Interviewer: The target is a WYL domain-containing protein from Geomonas: MATNKAEQIKEIVKASIWATPSVADQPSVRLVRWSVMQTTEGHQHFVGYNVDGREGRVSTEIQCFNPKTAQGLTRSGRIYQLVGPAGHDSDGLWVWNNLANARKLQWWDVTEEFQRLLRDEAE

The starting binder is a nanobody, numbered sequentially along its chain: QVQLQESGGGLVAAGGSLRLSCAASGNTSGVLEMGWYRQAPGKERELVASITIDGGTNYADSVKGRFTISRDNAKNTVYLAMASLKPEDTAVYYCAAKSLLADGPGGPDFINYFYWGQGTQVTVSS

The two are predicted to dock like this:
């Protein structure tokens, strides 16, 4: 029997303790080829490749962003360090697209807004 | 954890056919995509074919029209039907499963993770 993709992803979203180390074990993430996605509810998420964990990754909601350091605090308590230029990492986007489809999110890419913040701070 | 078991490899004459199977076991609820990769001696591992849980397929150009990927969701098994085999298809064929995993309790980050089988040898004699 074919499993409905949206139903399977909803189960994964509900099961929050499935895999890799907790926030205490991995309190920060270095993210390369990063993007930022915003939902119609106003929540923003980092999307990219976690260089240390070697996986595509989507953060919880961004709570604040420091353009001087290129660091964001997210709702999980993790600090995301954006490294290098923005990009479109296929693994990170794979994660995002599956989550957005399962949750039926309407969203758009707001990466350029964050790039502007970083450029303005450098001056 | 997901375990993948390949079967169906072997020696076959050029122009022949083989069917590979990959059975997934363990906690497979997060697996959204499965597929086949291959690696010939001295070459990098390359995608051959993949299939999503909704049935969407993707094929390498070198195998289009000759290989067909399919899945049996009830058995958590994917198959690769290989026809019109050529000597350049000789490689170790690896099953892979791509999973969406939650990282952390209560409002987690999400990640992708690949699980790999041990590989099965396919040898096509000229």
């Amino acid at each position: 029997m074919a499993t409905n993709k949206a139903e399977q992803i909803k189960e994964i979203v509900k099961a929050s303790i499935w895999a890799t180390p907790s926030v205490a074990d991995q309190p920060s993430v270095r993210l390369v080829r990063w993007s930022v996605m915003q939902t119609t509810e106003g929540h923003q998420h980092f999307v990219g490749y976690n260089v240390d964990g070697r996986e595509g990754r989507v953060s919880t909601e961004i709570q604040c962003f420091n353009p001087k350091t290129a660091q964001g605090l997210t709702r999980s308590g993790r600090i995301y360090q954006l490294v290098g230029p923005a990009g479109h990492d296929s693994d990170g986007l794979w994660v995002w697209n599956n989550l957005a489809n399962a949750r039926k999110l309407q969203w758009w890419d707001v990466t350029e807004e964050f790039q502007r913040l970083l450029r303005d701070e450098a001056e | 954890q997901v375990q993948l078991q390949e079967s169906g490899g072997g020696l076959v004459a050029a122009g022949g056919s083989l069917r590979l199977s990959c059975a997934a076991s363990g906690n497979t609820s997060g697996v959204l995509e499965m597929g086949w990769y291959r690696q010939a001696p001295g070459k990098e591992r390359e995608l051959v074919a993949s299939i999503t849980i909704d049935g969407g397929t993707n094929y390498a150009d070198s195998v289009k029209g000759r290989f067909t990927i399919s899945r049996d969701n009830a058995k958590n098994t994917v198959y690769l039907a290989m026809a019109s085999l050529k000597p350049e298809d000789t490689a170790v064929y690896y099953c892979a499963a791509k999973s969406l995993l939650a990282d952390g309790p209560g409002g987690p980050d999400f990640i992708n993770y690949f699980y790999w089988g041990q590989g099965t040898q396919v040898t096509v004699s000229s």

Every structure and binding verdict here is computed, not measured.

Is the Leu32→Glu + Lys98→Tyr nanobody a stronger or weaker binder than the starting design?

Designer: Far weaker, by prediction, with no reliable pose. Leu32 in CDR1 rests on the target's Gln8, Ile9, Trp94 and Asn98, while Lys98 in CDR3 forms a salt bridge with target Asp91. Putting charge on a largely nonpolar patch could hurt, as could losing that bridge.

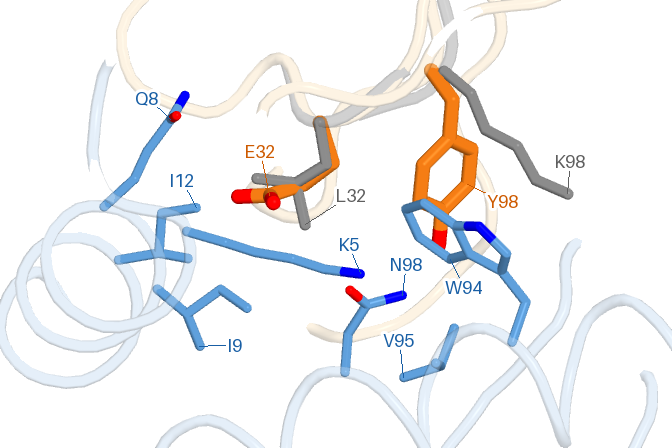
Leu32→Glu + Lys98→Tyr laid onto the earlier pose near target Ile9 and Trp94, with old side chains gray, new ones orange and target residues blue. Throughout, dashed lines are the polar contacts of just the one model drawn; the text follows the consensus of the predictions, so the two can differ.

Interviewer: Is Ile53→Val + Asp103→Ser likely to make the binder stickier?

Designer: No, likely less sticky. In CDR3, Asp103 forms salt bridges with target Arg57 and Arg78, whereas serine makes only a backbone hydrogen bond to target Thr20. In CDR2, valine gives up Ile53's packing on target Lys5 and Gln8. I suspect the lost charge, though this trial cannot separate the mutations.

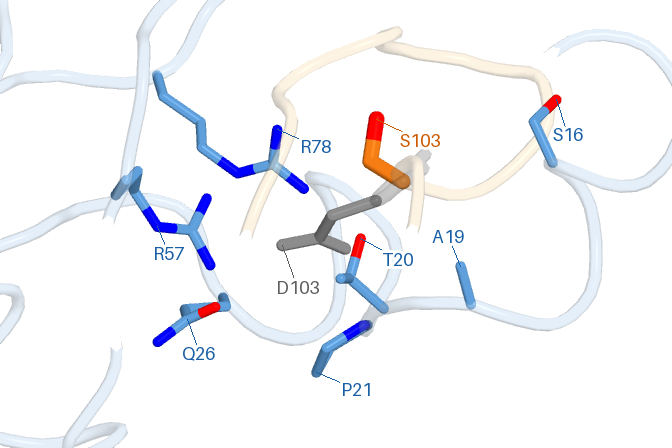
Asp103→Ser beside target Thr20, Arg57 and Arg78.

Interviewer: Is Ala102→Tyr neutral for binding?

Designer: No, it's predicted to be very detrimental. Both side chains only graze target Ile12, Ser16 and Thr20, but neighboring Asp103 loses its backbone hydrogen bond to target Arg78. The ring may displace CDR3, although the contacts hardly explain so large a drop.

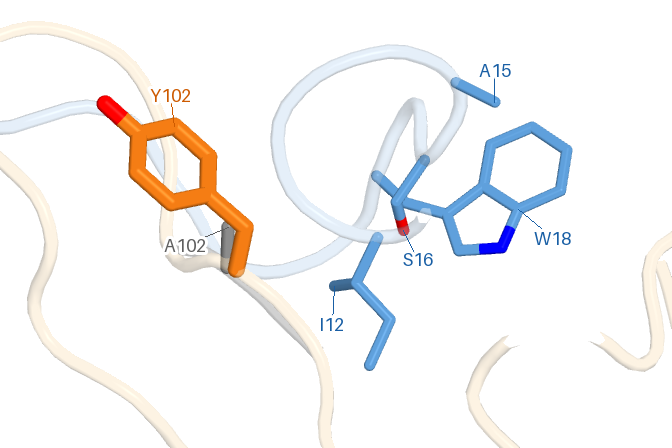
Ala102→Tyr beside target Ile12, Ser16 and Trp18.

Interviewer: Might Ser29→Gly + Gly30→Arg + Gly104→Ser be expected to bind more poorly?

Designer: Yes, much poorer binding is expected, and the pose is uncertain. In the starting design, Ser29's backbone hydrogen-bonds to target Gln8, Gly30 skims target Ile12, and Gly104 has no stable contact. Moving glycines around may alter the shapes CDR1 and CDR3 can adopt.

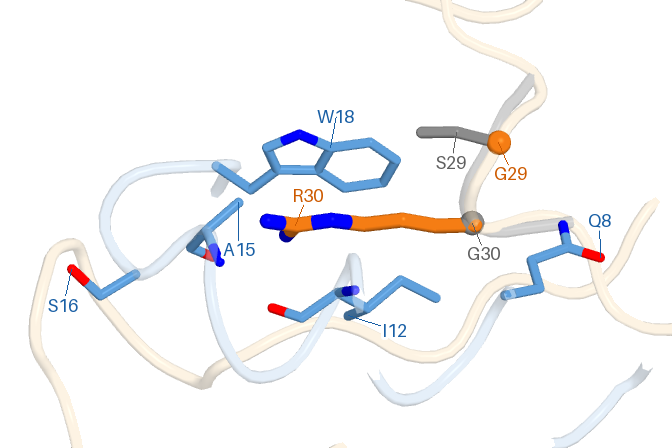
Ser29→Gly + Gly30→Arg laid onto the earlier pose near target Gln8 and Ile12.

Interviewer: Does Gly107→Tyr + Tyr113→Arg give a stronger or weaker binder?

Designer: Stronger, as modelled. Where Gly107 only brushes the surface, tyrosine lies against the target's loop residues Thr60, Glu61 and Arg75. Tyr113 has no lasting partner, but arginine forms a salt bridge with target Glu55. Either CDR3 addition could account for the gain, and this variant becomes the current lead.

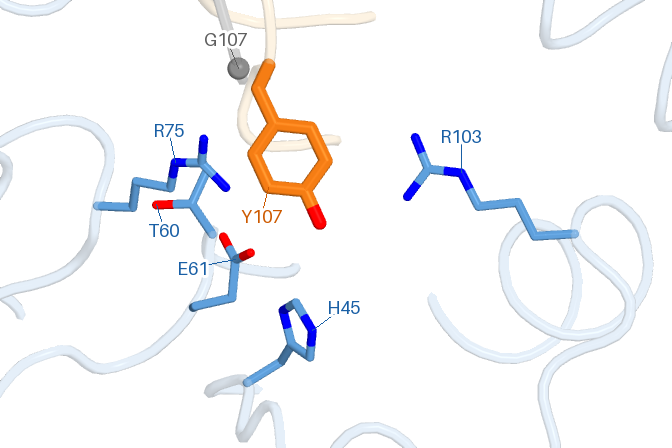
Gly107→Tyr beside target Thr60, Glu61 and Arg75.

Interviewer: Is Gly56→Ile + Leu101→Arg + Phe114→Tyr likely to make it stickier?

Designer: Yes, likely stickier, so all three join the current lead. Phe114 only grazes target Asp91, while tyrosine packs against it and adds a hydrogen bond, as its hydroxyl allows. Binder position 56 stays without a steady contact, and 101 still just skims target Ile12. Gly30 also gains a backbone hydrogen bond to target Gln8. Tyr114 offers the most visible explanation, but is not tested alone.

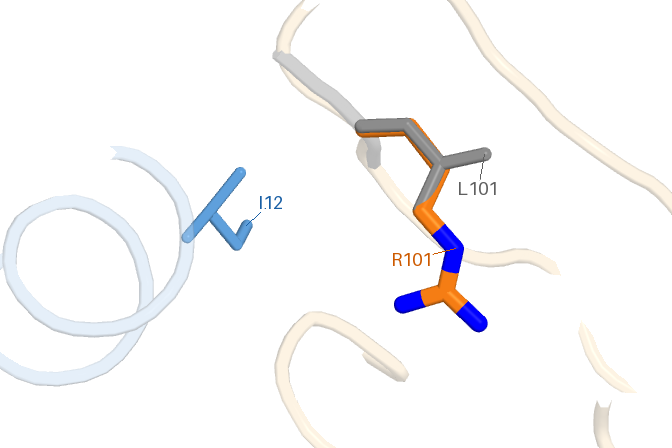
Leu101→Arg beside target Ile12.

Interviewer: Is Val31→Ser + Asp54→Thr + Pro105→Met a neutral change?

Designer: No, the prediction is that it's detrimental. Asp54 in CDR2 has a salt bridge with target Lys5, which threonine trades for packing on target Ile9. Positions 31 and 105 make little contact either way. The binder's Gly30 and Leu32 also let go of target Gln8, and Leu100 of target Ile12, suggesting a wider loosening.

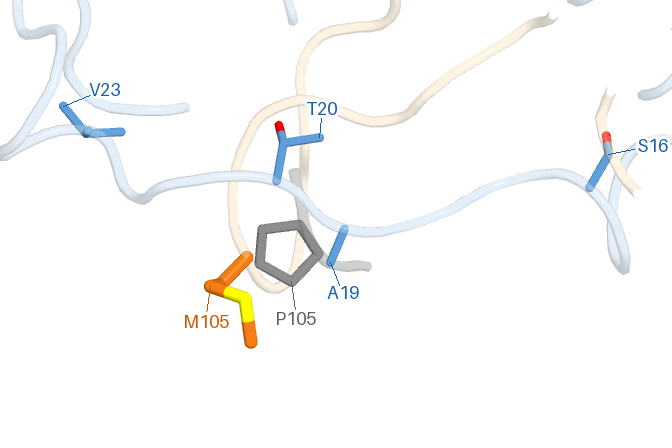
Pro105→Met beside target Ser16, Ala19 and Thr20.

Interviewer: Would you expect Asn112→Asp to bind more poorly?

Designer: Yes, poorer binding is expected. Asn112 in CDR3 hydrogen-bonds to the target's Gly56 backbone and to Asp91. Aspartate keeps the Gly56 bonds but puts a negative charge beside Asp91, and the binder's Tyr114 loses its hold there. Binder Lys98 gains a salt bridge to Asp91, apparently not enough to offset the repulsion.

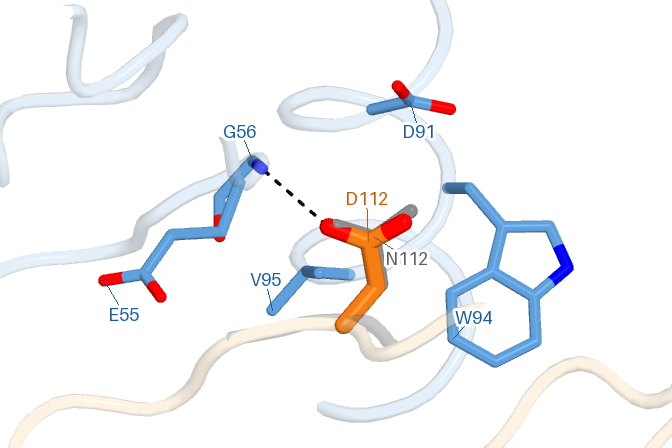
Asn112→Asp beside target Gly56, Asp91 and Trp94.

Interviewer: Is the Leu32→Phe variant stronger or weaker than the current lead?

Designer: Stronger in the prediction, and it becomes the current lead. Leucine here touches target Gln8, Trp94 and Asn98; phenylalanine keeps these and also reaches Lys5 and Ile9. The larger ring seems to fill the space between the target's helices better. Nearby, binder Ser29 gains a hydrogen bond to target Glu11, and binder Glu33 settles against Trp94.

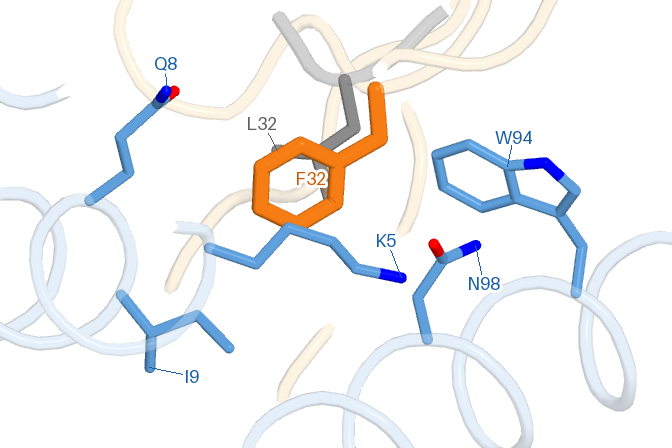
Leu32→Phe among target Lys5, Gln8, Ile9, Trp94 and Asn98.

Interviewer: Is Phe32→Asn likely to make the binder stickier?

Designer: No, likely less sticky. Asparagine stays on target Trp94 and hydrogen-bonds to target Asn98, but no longer reaches Lys5, Gln8 or Ile9. The binder's Ser29, Gly30 and Asp54 lose their polar links to that helix too. Nonpolar bulk appears to be worth more here than a new hydrogen bond.

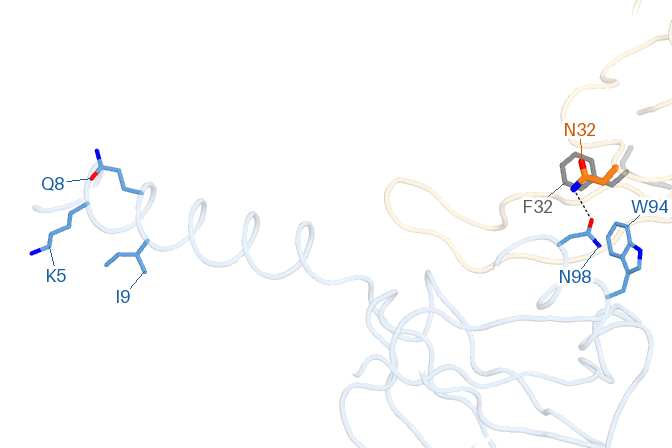
Phe32→Asn among target Gln8, Ile9, Trp94 and Asn98.

Interviewer: Is Ile53→Val neutral on its own?

Designer: Yes, about neutral by prediction, and the current lead keeps isoleucine. Ile53 leans on target Lys5, while the shorter valine hardly reaches it, so that packing seems dispensable. This points toward Asp103→Ser as the trouble in the earlier pairing, although the background has changed since.

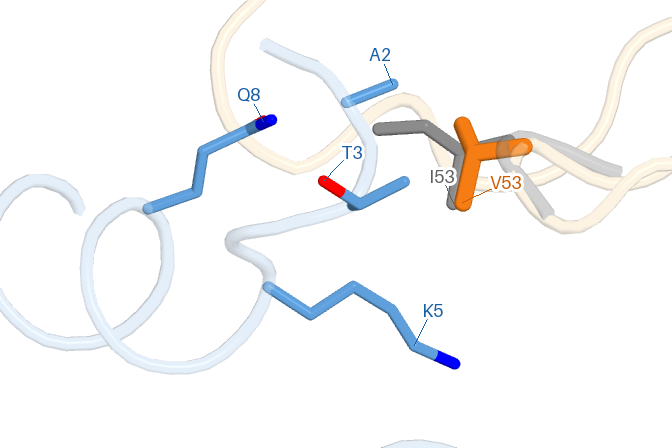
Ile53→Val beside target Thr3, Lys5 and Gln8.

Interviewer: Might Ile53→Asn be expected to bind more poorly?

Designer: Yes, poorer binding is expected. Asparagine leaves target Lys5 and only brushes Gln8. Binder Asp109 gains packing on target Ser59, but Ser29 and Gly30 lose their hydrogen bonds and Phe32 slips off target Ile9. Since valine is tolerated, I infer that a small polar group here unsettles neighboring CDR1.

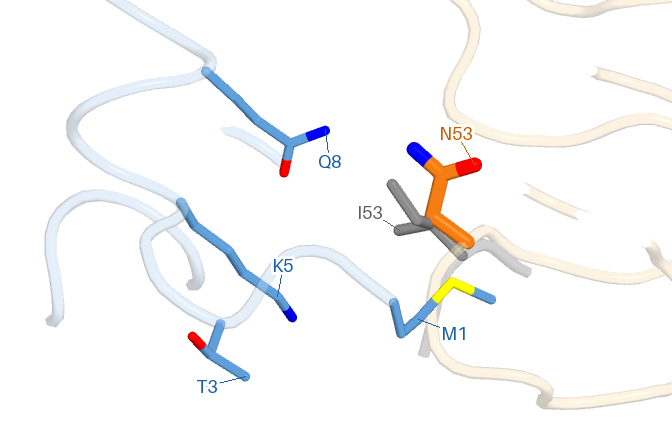
Ile53→Asn beside target Thr3, Lys5 and Gln8.

Interviewer: Is Phe32→Leu + Asn112→Pro stronger or weaker?

Designer: Far weaker as computed, with no trustworthy pose. Leucine undoes the gain from Phe32's ring, but earlier designs dock with leucine, so proline is the likelier cause of the collapse. It has neither the backbone NH nor the side-chain amide that Asn112 can offer target Gly56 and Asp91.

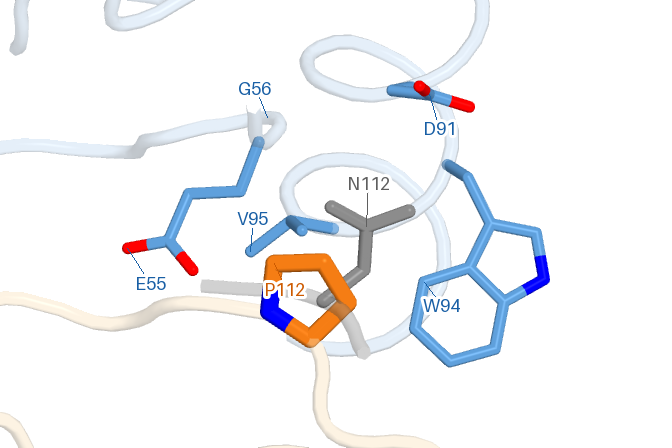
Asn112→Pro beside target Gly56, Asp91 and Trp94.

Interviewer: Is Gly30→Gln + Asp103→Ala + Asp109→Gln likely to make it stickier?

Designer: No, likely far less sticky, and no dependable pose emerges. In the current lead, Asp103 and Asp109 both pair with target Arg57 and Arg78, and neither replacement is charged. Leaving those arginines unmatched is a plausible cause, though changing Gly30, whose backbone bonds to target Gln8, may contribute.

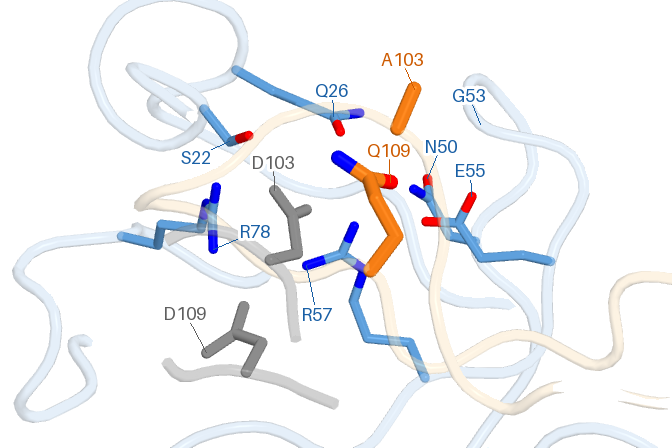
Asp103→Ala + Asp109→Gln laid onto the earlier pose near target Arg57 and Arg78.

Interviewer: Is Ile53→Tyr + Gly106→Ile neutral for binding?

Designer: Yes, roughly neutral in the prediction, so neither is carried forward. Tyrosine keeps the packing on target Lys5 and adds hydrogen bonds to target Gln8 and the Thr3 backbone. Isoleucine at 106, like glycine, only skims target Ile17. The extra bonds bring no net gain, though the mutations could offset each other.

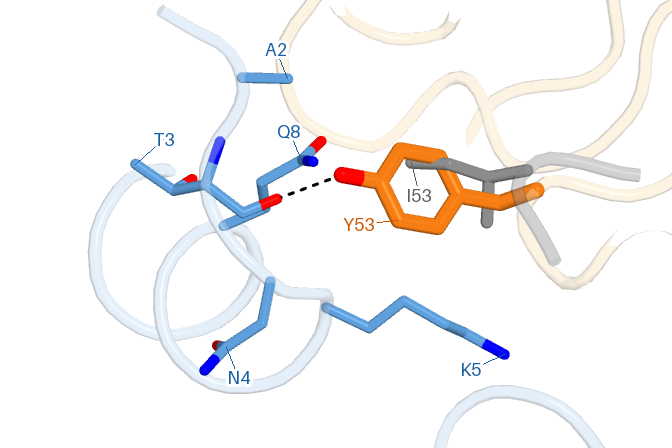
Ile53→Tyr beside target Thr3, Lys5 and Gln8.

Interviewer: Would Ser99→Gly + Pro108→Ile be expected to bind more poorly?

Designer: Yes, much poorer binding is expected. Pro108 sits against target Val13, which isoleucine scarcely touches, and binder Ala102 loses its packing on target Ile12. Position 99 just grazes target Trp94 either way. These are modest losses for such a drop; perhaps adding a glycine and removing a proline leaves CDR3 too flexible.

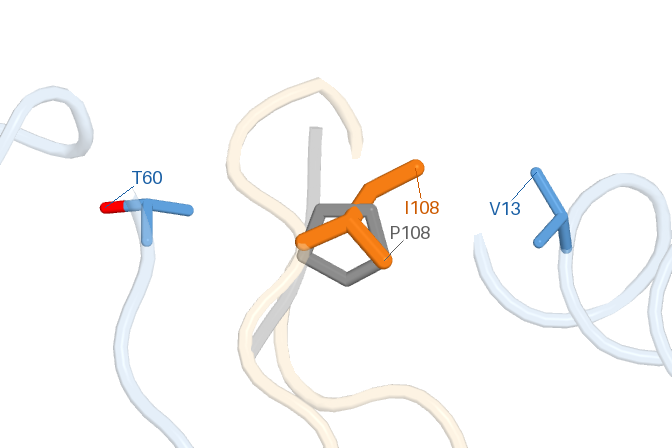
Pro108→Ile beside target Val13 and Thr60.

Interviewer: Is Ser99→Met + Asp109→Tyr + Tyr114→Ala a stronger or weaker binder?

Designer: Much weaker, by prediction, and it cannot be placed with confidence. Asp109 links to the target's Arg57, Arg78, Tyr80 and Thr60 backbone, a network that a bulky, uncharged ring is unlikely to preserve. Alanine removes the side chain holding target Asp91, and methionine adds bulk near target Trp94. The blame cannot be divided among them.

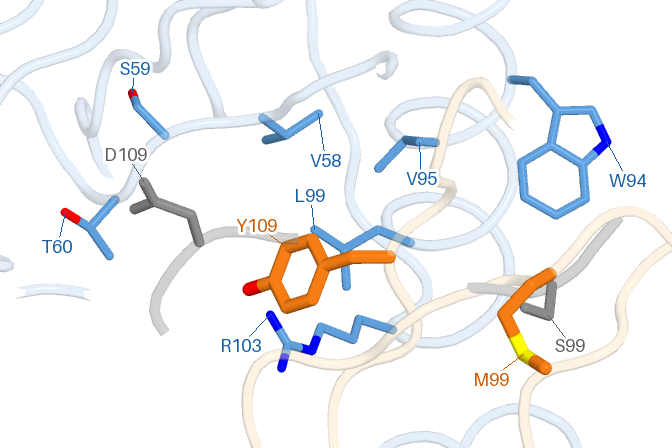
Ser99→Met + Asp109→Tyr laid onto the earlier pose near target Ser59, Thr60 and Trp94.

Interviewer: Is Leu100→Trp likely to make the binder stickier?

Designer: No, likely much less sticky, with no credible pose. Leu100 in CDR3 nestles among target Ile9, Trp94 and Val95. Tryptophan is also hydrophobic, so the probable problem is size: leucine may already fill the available space.

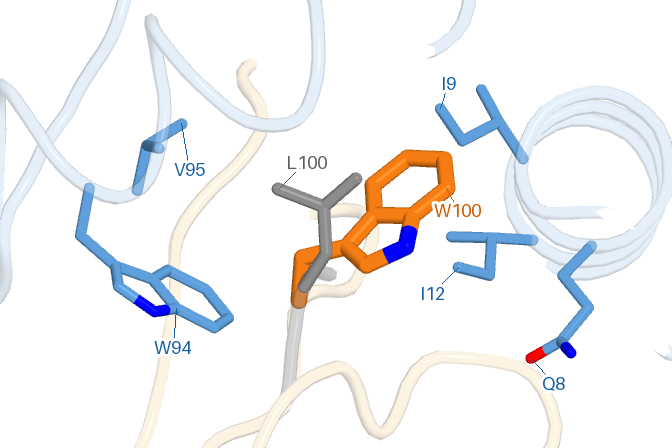
Leu100→Trp laid onto the earlier pose near target Ile9, Trp94 and Val95.

Interviewer: Which design comes out best overall?

Designer: The current lead, carrying Leu32→Phe + Gly56→Ile + Leu101→Arg + Gly107→Tyr + Tyr113→Arg + Phe114→Tyr. It is predicted to bind far better than the start, with a confidently modelled interface. Its sequence is: QVQLQESGGGLVAAGGSLRLSCAASGNTSGVFEMGWYRQAPGKERELVASITIDGITNYADSVKGRFTISRDNAKNTVYLAMASLKPEDTAVYYCAAKSLRADGPGYPDFINRYYWGQGTQVTVSS

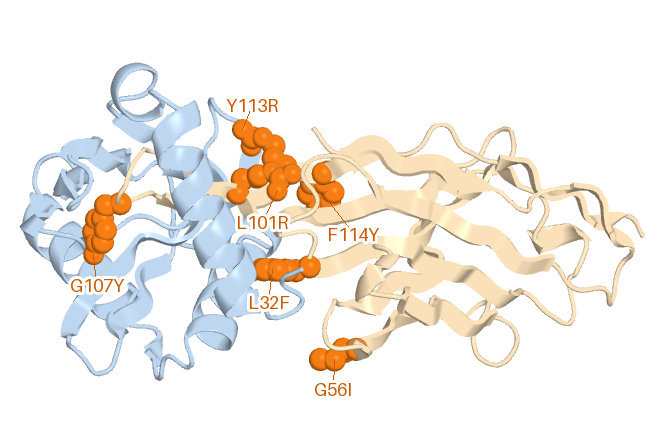
The whole final complex, with the target pale blue, the binder pale orange and side chains that differ from the start as orange spheres.

Interviewer: What does this target want from a binder?

Designer: The predictions favor well-fitted nonpolar side chains on the helical patch around target Ile9, Trp94 and Val95: phenylalanine at binder position 32 and leucine at 100. Binder Phe110 also packs on target Ile9, Val13 and Leu99, though no trial varies it.

They also favor matched charges, with binder Asp103 and Asp109 facing target Arg57 and Arg78, Asp54 facing target Lys5, and Arg113 facing target Glu55. Neutral hydrogen-bonding groups, the binder's Asn112 and Tyr114, suit target Asp91, and binder Tyr107 covers the loop at target Thr60 and Glu61. Apart from Asn112, these preferences rest on mutations made in groups.

Binder position 53 tolerates valine and apparently tyrosine, but asparagine is disfavored. The predictions also argue against small polar residues at 32, large rings at 100 or 102, and negative charge at 112. Less certainly, they disfavor proline at 112, removing the CDR3 aspartates at 103 and 109, and reshuffling the loops' glycines and prolines.